A binder at this site on Drosophila proteasome subunit beta type-2 has to satisfy a chemically mixed surface. Exposed backbone calls for hydrogen-bond partners, and the neighbouring hydrophobic side chains lie between arginines on one side and glutamates on the other. The binding effects described here, like the structures, come from computation rather than measurement.

Target sequence: MSDGKSSQQEGSMVGLICDDGLILATSSSDNLLYHLEDHIYCCAPRFGIDREKILAVGAEVDSQTRERGEKMTVGQVRDMLCQKYKHEECVNVLLGGQDPLGLHIYSLKPNGGSRRVIYAAKGKESNHTVAYLGEHWNESLKVHQAEQIAKESLQLEDNDYVDMCSVYKTEHRTHMDCDWND

Starting 68-residue minibinder: GEEYEFDIDDVVNIEQEDDDHYIVVFSDGQRIRISAQQARALKAAIRMNADVELEDEDGNRVTFILPQ

The predicted pose of the binder on its target:
Amino acid sequence: MSDGKSSQQEGSMVGLICDDGLILATSSSDNLLYHLEDHIYCCAPRFGIDREKILAVGAEVDSQTRERGEKMTVGQVRDMLCQKYKHEECVNVLLGGQDPLGLHIYSLKPNGGSRRVIYAAKGKESNHTVAYLGEHWNESLKVHQAEQIAKESLQLEDNDYVDMCSVYKTEHRTHMDCDWND
Amino acid sequence: GEEYEFDIDDVVNIEQEDDDHYIVVFSDGQRIRISAQQARALKAAIRMNADVELEDEDGNRVTFILPQ
């Protein structure tokens, strides 16, 4: 029975920034890691209103990229997602990616809000996941270490379901004072 | 537990209490005890211009929000 609670599914998800990239992961097959752009993903419920909204954003990103001839930034994708969720009081979406301004994770908030975070968790037992990250996260982690910490934060056992993506920092403009990736 | 949000602009100091604990001191006099690891995460979030969520020793979720 689909009753409009799909964005409040209890599926666990986590995102974290590290030194050379970021991780988005979920311990639930009720969630999907959506690919929105070359270096931008989001984790969200696989079905229902979330699927519809996120696929629409993906199509819009493709259209804008082709029309403008340049890739969308994570902040621009965040704005599109937030607009789709403008009237939703419940939202379980983590957006992560890399652009010329660096590495970004956004946690979507009710009514089209968002927060830029170093890590976040949503869904079942997210309080435990947050507590674990607060005790084990540090900015010097490499992606392989961050992947393990993500799994541990979700309390996964050997045969538990997990889906994960890693976004590596790209040195597109290494001759500048900041990392930019058009 | 309870959930709290604090504006980072209200933090006046992060004082080391001992090897394993720090105290976050707010402009209104409020004090929150966090672990050394959590203090490291808070300081990193400030440098990275990002929010951070922590769990205090009482099991409350505490979010430090940076100006957008």

In the starting model, the binder's strand around Asp51 pairs with target Arg116, Ile118 and Tyr119, while its helix lies across target Ile118, Trp137 and Glu139. Each step makes substitutions in the parent sequence, the best binder so far, and is compared with it.

## Step 1: A41F and A50Y

A41F with A50Y is predicted to be strongly deleterious. In the parent, binder Ala41 rests against target Trp137, and Ala50 against target Arg116 and Val117. The variant has no reliable pose. Aromatic rings may crowd these contacts, though either substitution could be responsible.

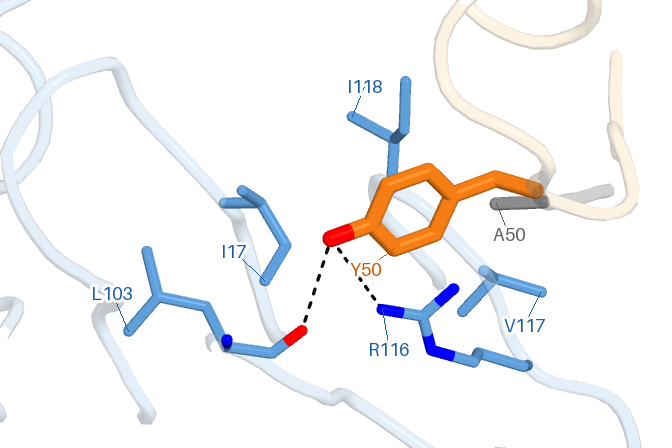
A50Y beside target Arg116, Val117 and Ile118, with the old side chain gray, the new one orange and target residues blue. The close-ups each come from a single predicted structure, whose polar contacts are dashed; only those that persist from model to model count as bonds in the text.

## Step 2: A45L and E53I

With A45L and E53I, predicted binding is much weaker. Ala45 in the binder's helix touches target Ile118, and binder Glu53 makes a backbone hydrogen bond to target Tyr119. No dependable complex emerges. Leucine may be too bulky against Ile118, but its effect cannot be separated from the isoleucine's.

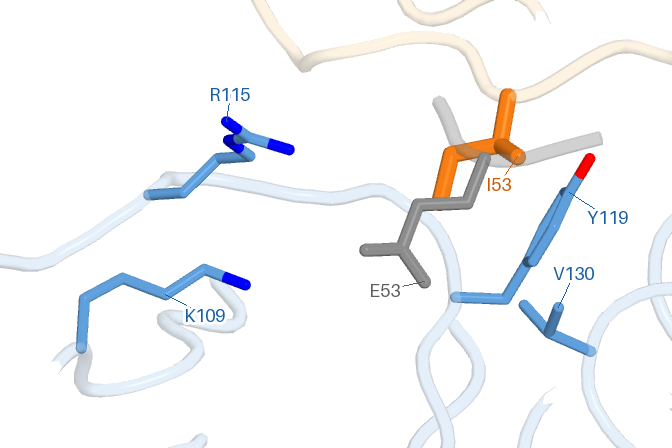
E53I with target Lys109, Arg115, Tyr119 and Val130.

## Step 3: S35T and Q38N

The modelled interface deteriorates with S35T and Q38N. Binder Thr35 keeps serine's hydrogen bond to target Glu135. Binder Gln38 lay against target Gly134, whereas the shorter asparagine only grazes Gly134 and Glu135, so reduced reach may explain the result.

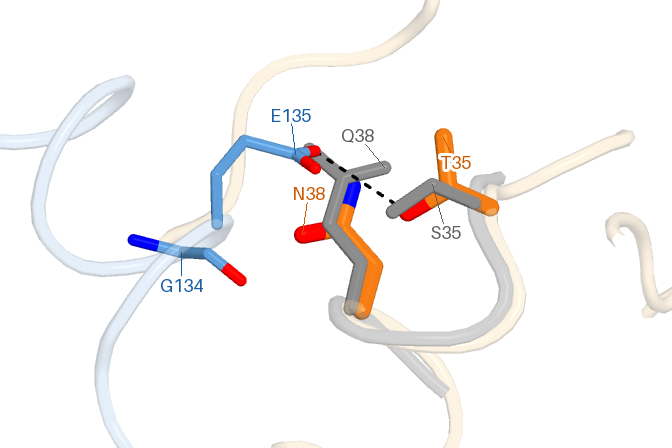
S35T and Q38N near target Gly134 and Glu135.

## Step 4: A44K and R61W

A44K and R61W bring a large predicted loss. In the parent, binder Ala44 contacts target Trp137 and Glu139, and binder Arg61 hydrogen-bonds to target Ser126 and Asn127. The variant cannot be placed reliably. Tryptophan is unlikely to reproduce arginine's bonding, and lysine may fit poorly against Trp137.

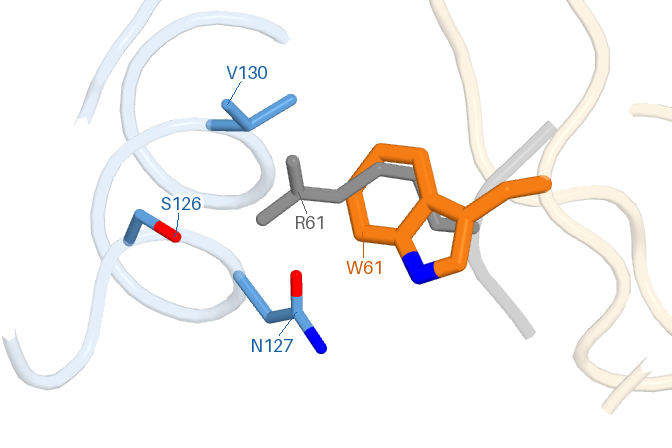
R61W with target Ser126, Asn127 and Val130.

## Step 5: R47E and E53L

Combining R47E and E53L is predicted to impair binding. Reversing the charge at helix position 47 removes the salt bridge to target Glu139, and binder Ala44 also loses touch with that glutamate. Binder Arg40 takes over the bridge and contacts target Asn138. Binder Leu53 keeps the backbone bond to target Tyr119 and adds contact with Val130, but these additions apparently do not compensate.

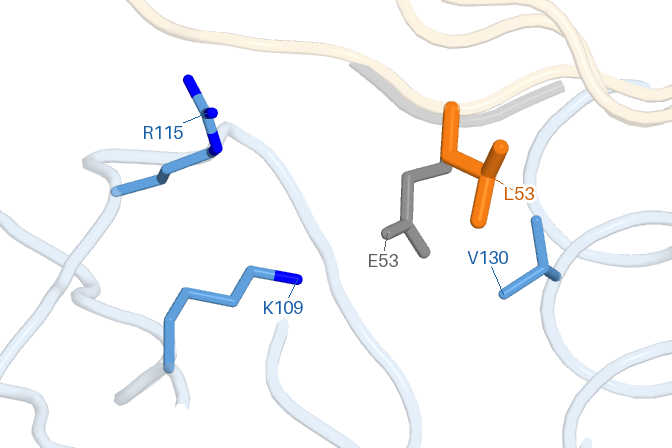
E53L near target Lys109, Arg115 and Val130.

## Step 6: Q38L and V52L

Predicted binding is far weaker with Q38L and V52L. Both leucines keep their predecessors' partners: target Gly134 for helix position 38, and target Ile118 and Tyr119 for strand position 52. Binder Ser35 loses its hydrogen bond to target Glu135, while binder Thr63 reaches target Arg115. These modest shifts do not explain so large an effect.

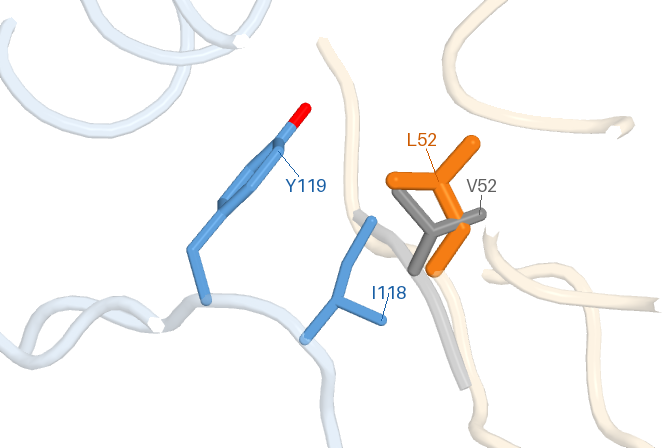
V52L beside target Ile118 and Tyr119.

## Step 7: E53K and L54R

E53K plus L54R is predicted to impair binding severely. In the parent's strand, Glu53 bonds through its backbone to target Tyr119, and Leu54 brushes target Tyr119, Val130 and Gly134. The variant's placement is uncertain. Its added positive charge may suit neither this largely nonpolar patch nor nearby target Lys109 and Arg115.

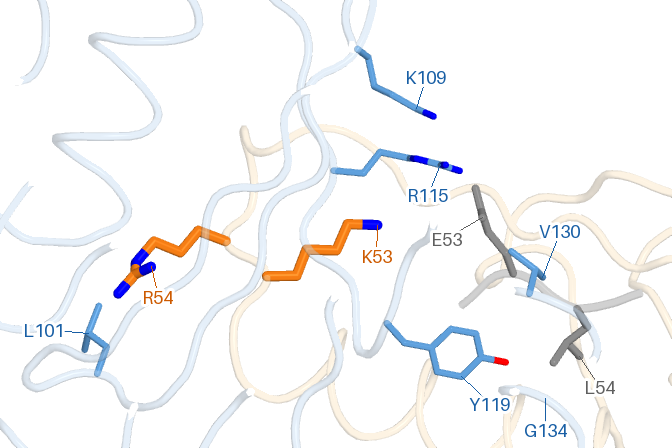
E53K and L54R, laid onto the parent's pose, with target Lys109, Arg115, Tyr119 and Val130.

## Step 8: D51L and Q68Y

D51L and Q68Y give a large predicted loss. Binder Asp51 lies against target Arg115 and pairs backbone to backbone with Arg116 and Ile118, while the binder's terminal Gln68 has no lasting target contact. No convincing pose remains. Leucine might disturb the strand pairing, although the tyrosine cannot be excluded.

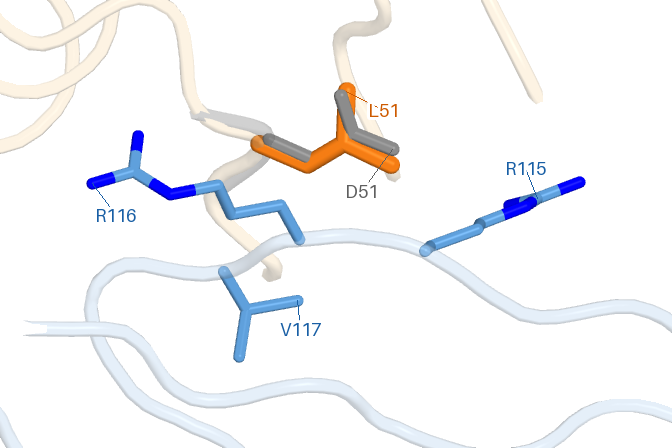
D51L with target Arg115, Arg116 and Val117.

## Step 9: Q37K and A41L

Together, Q37K and A41L are predicted to be highly deleterious. In the parent's helix, Gln37 sits against target Glu135 and Ala41 against target Trp137. Lysine might seem a good partner for glutamate, yet the variant has no trustworthy pose to show what either new side chain does.

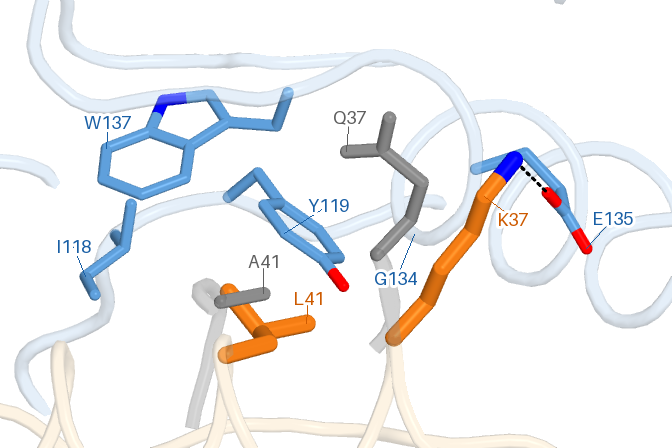
Q37K and A41L near target Gly134, Glu135 and Trp137.

## Step 10: V52I and L54Q

With V52I and L54Q, the modelled interface deteriorates sharply. Binder Ile52 retains valine's contacts with target Ile118 and Tyr119. Binder Gln54 still grazes Tyr119 but no longer target Val130 or Gly134, and the bond from binder Ser35 to target Glu135 disappears. Extra bulk at 52 or polarity at 54 may be unwelcome, though the contacts say little.

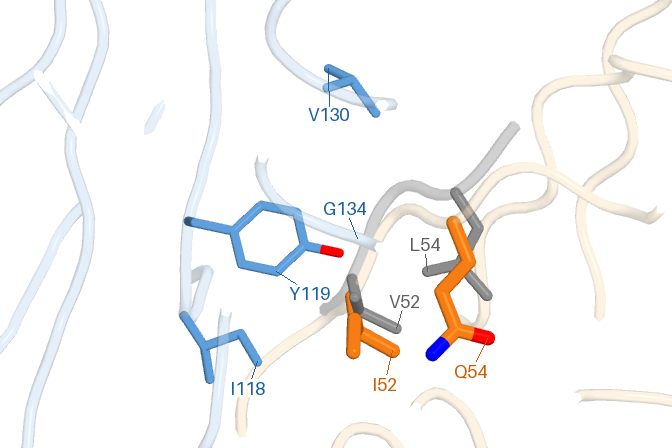
V52I and L54Q with target Ile118, Tyr119, Val130 and Gly134.

## Step 11: E5K and E53L

E5K with E53L makes predicted binding much weaker. Glu5, on the binder's first strand, lightly touches target Arg115, and binder Glu53 makes its backbone bond to target Tyr119. Leu53 allowed a defined pose in step 5, but this variant has none, which suggests repulsion between Lys5 and Arg115.

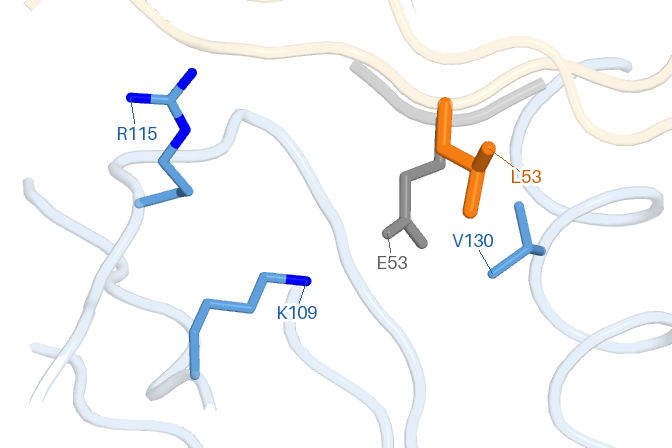
E53L with target Lys109, Arg115 and Val130.

## Step 12: D28S and L42V

D28S and L42V are predicted to be beneficial. Neither binder position, 28 in a loop or 42 in the helix, holds a target contact before or after. The contacts therefore offer no explanation, and the effect may come through the binder's own fold. Both substitutions enter the parent sequence.

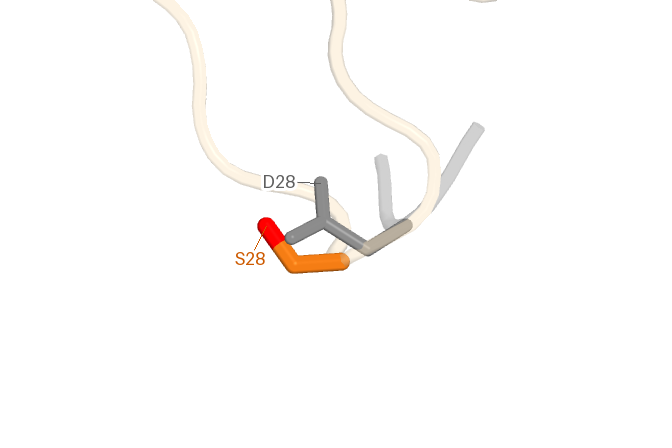
D28S, with no target residue close enough to be drawn.

## Step 13: D51A and E55F

The modelled interface improves with D51A and E55F. Binder Glu55 touched only target Ala131, while phenylalanine also covers Asn127 and Val130, plausibly burying more of that helix. Binder Ala51 gives up the salt bridge that Asp51 makes to target Arg115 in this parent, but still touches Arg115 and keeps the backbone pairing. Binder Glu5 now supplies that bridge, although binder Glu57 comes near the like-charged target Glu135. Both substitutions are carried forward.

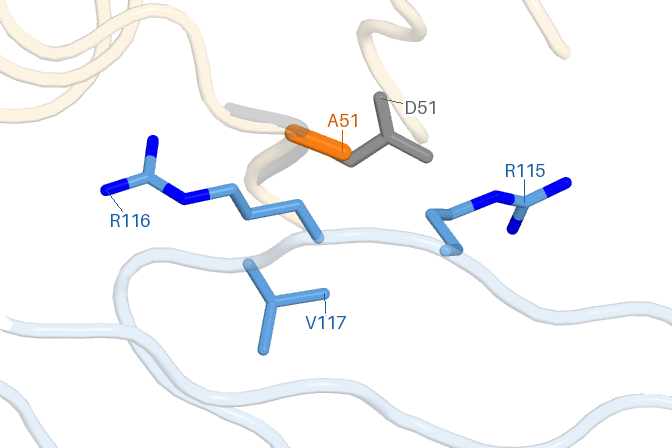
D51A beside target Arg115, Arg116 and Val117.

## Step 14: A50S and A51Q

A50S and A51Q produce a predicted loss. Binder Ser50 replaces alanine's packing against target Arg116 with a hydrogen bond, and binder Gln51 adds one to target Arg115. The backbone pairing survives, but binder Ile65 loses contact with Arg115. The new bonds may not repay the cost of taking polar groups out of water.

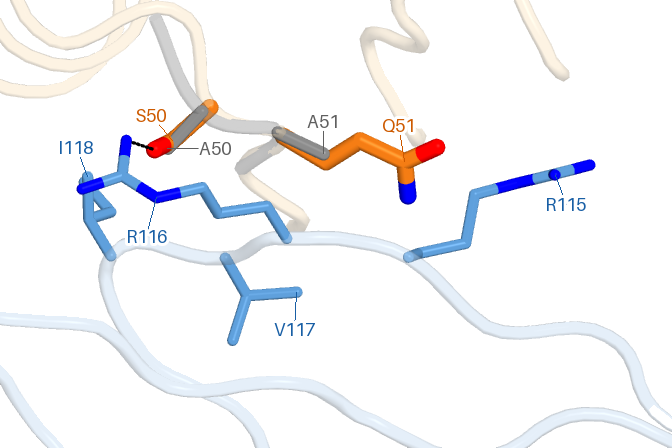
A50S and A51Q with target Arg115, Arg116, Val117 and Ile118.

## Step 15: A41L and L54F

Predicted binding is stronger with A41L and L54F. Binder Leu41 extends alanine's contact with target Trp137 to Gly134, and binder Gln37 gains hydrogen bonds to the backbone of both. Binder Phe54 merely brushes target Tyr119, losing leucine's light touch on Val130. Binder Ser35, Gln38 and Ala44 release target Glu135, Gly134 and Glu139, respectively. Leucine evidently can fit at 41, so the step 9 result may reflect Q37K or the different surrounding sequence. Both substitutions are kept.

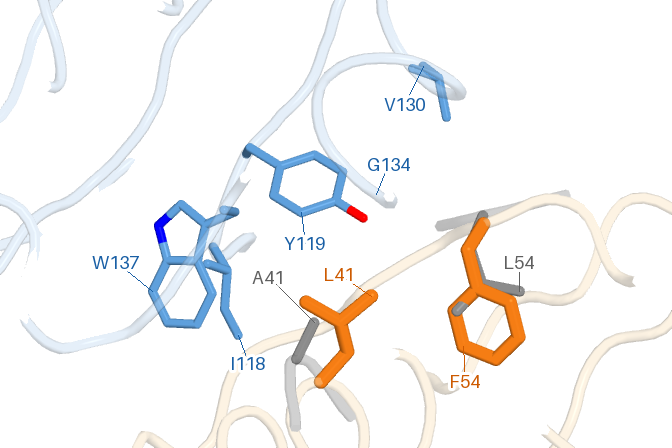
A41L and L54F with target Tyr119, Val130, Gly134 and Trp137.

## The resulting design

The best design carries D28S, A41L, L42V, D51A, L54F and E55F. Its modelled interface is well defined, with a large predicted gain over the start.

Final sequence: GEEYEFDIDDVVNIEQEDDDHYIVVFSSGQRIRISAQQARLVKAAIRMNAAVEFFDEDGNRVTFILPQ

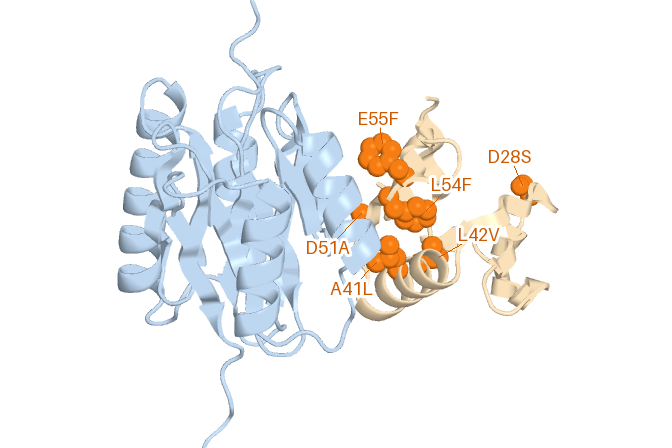
The final complex, with the target pale blue, the binder pale orange and side chains that differ from the start as orange spheres.

## What the target wants

The predictions favor a binder whose backbone at positions 48, 49, 51 and 53 hydrogen-bonds to target Arg116, Ile118 and Tyr119, with compact side chains at Ala50, Ala51 and Val52. They favor nonpolar cover from binder Leu41, Ala44 and Met48 on target Trp137, and from binder Phe55 on target Asn127, Val130 and Ala131. At the edges, they favor binder Glu5 opposite target Arg115 and binder Arg47 opposite target Glu139, with Gln37 and Arg61 as hydrogen-bonding residues.

The predictions disfavor reversing those charges, enlarging positions 50 to 52, and putting polar or charged side chains at 54. Because every substitution was tried as part of a pair, these preferences for individual positions remain inferences.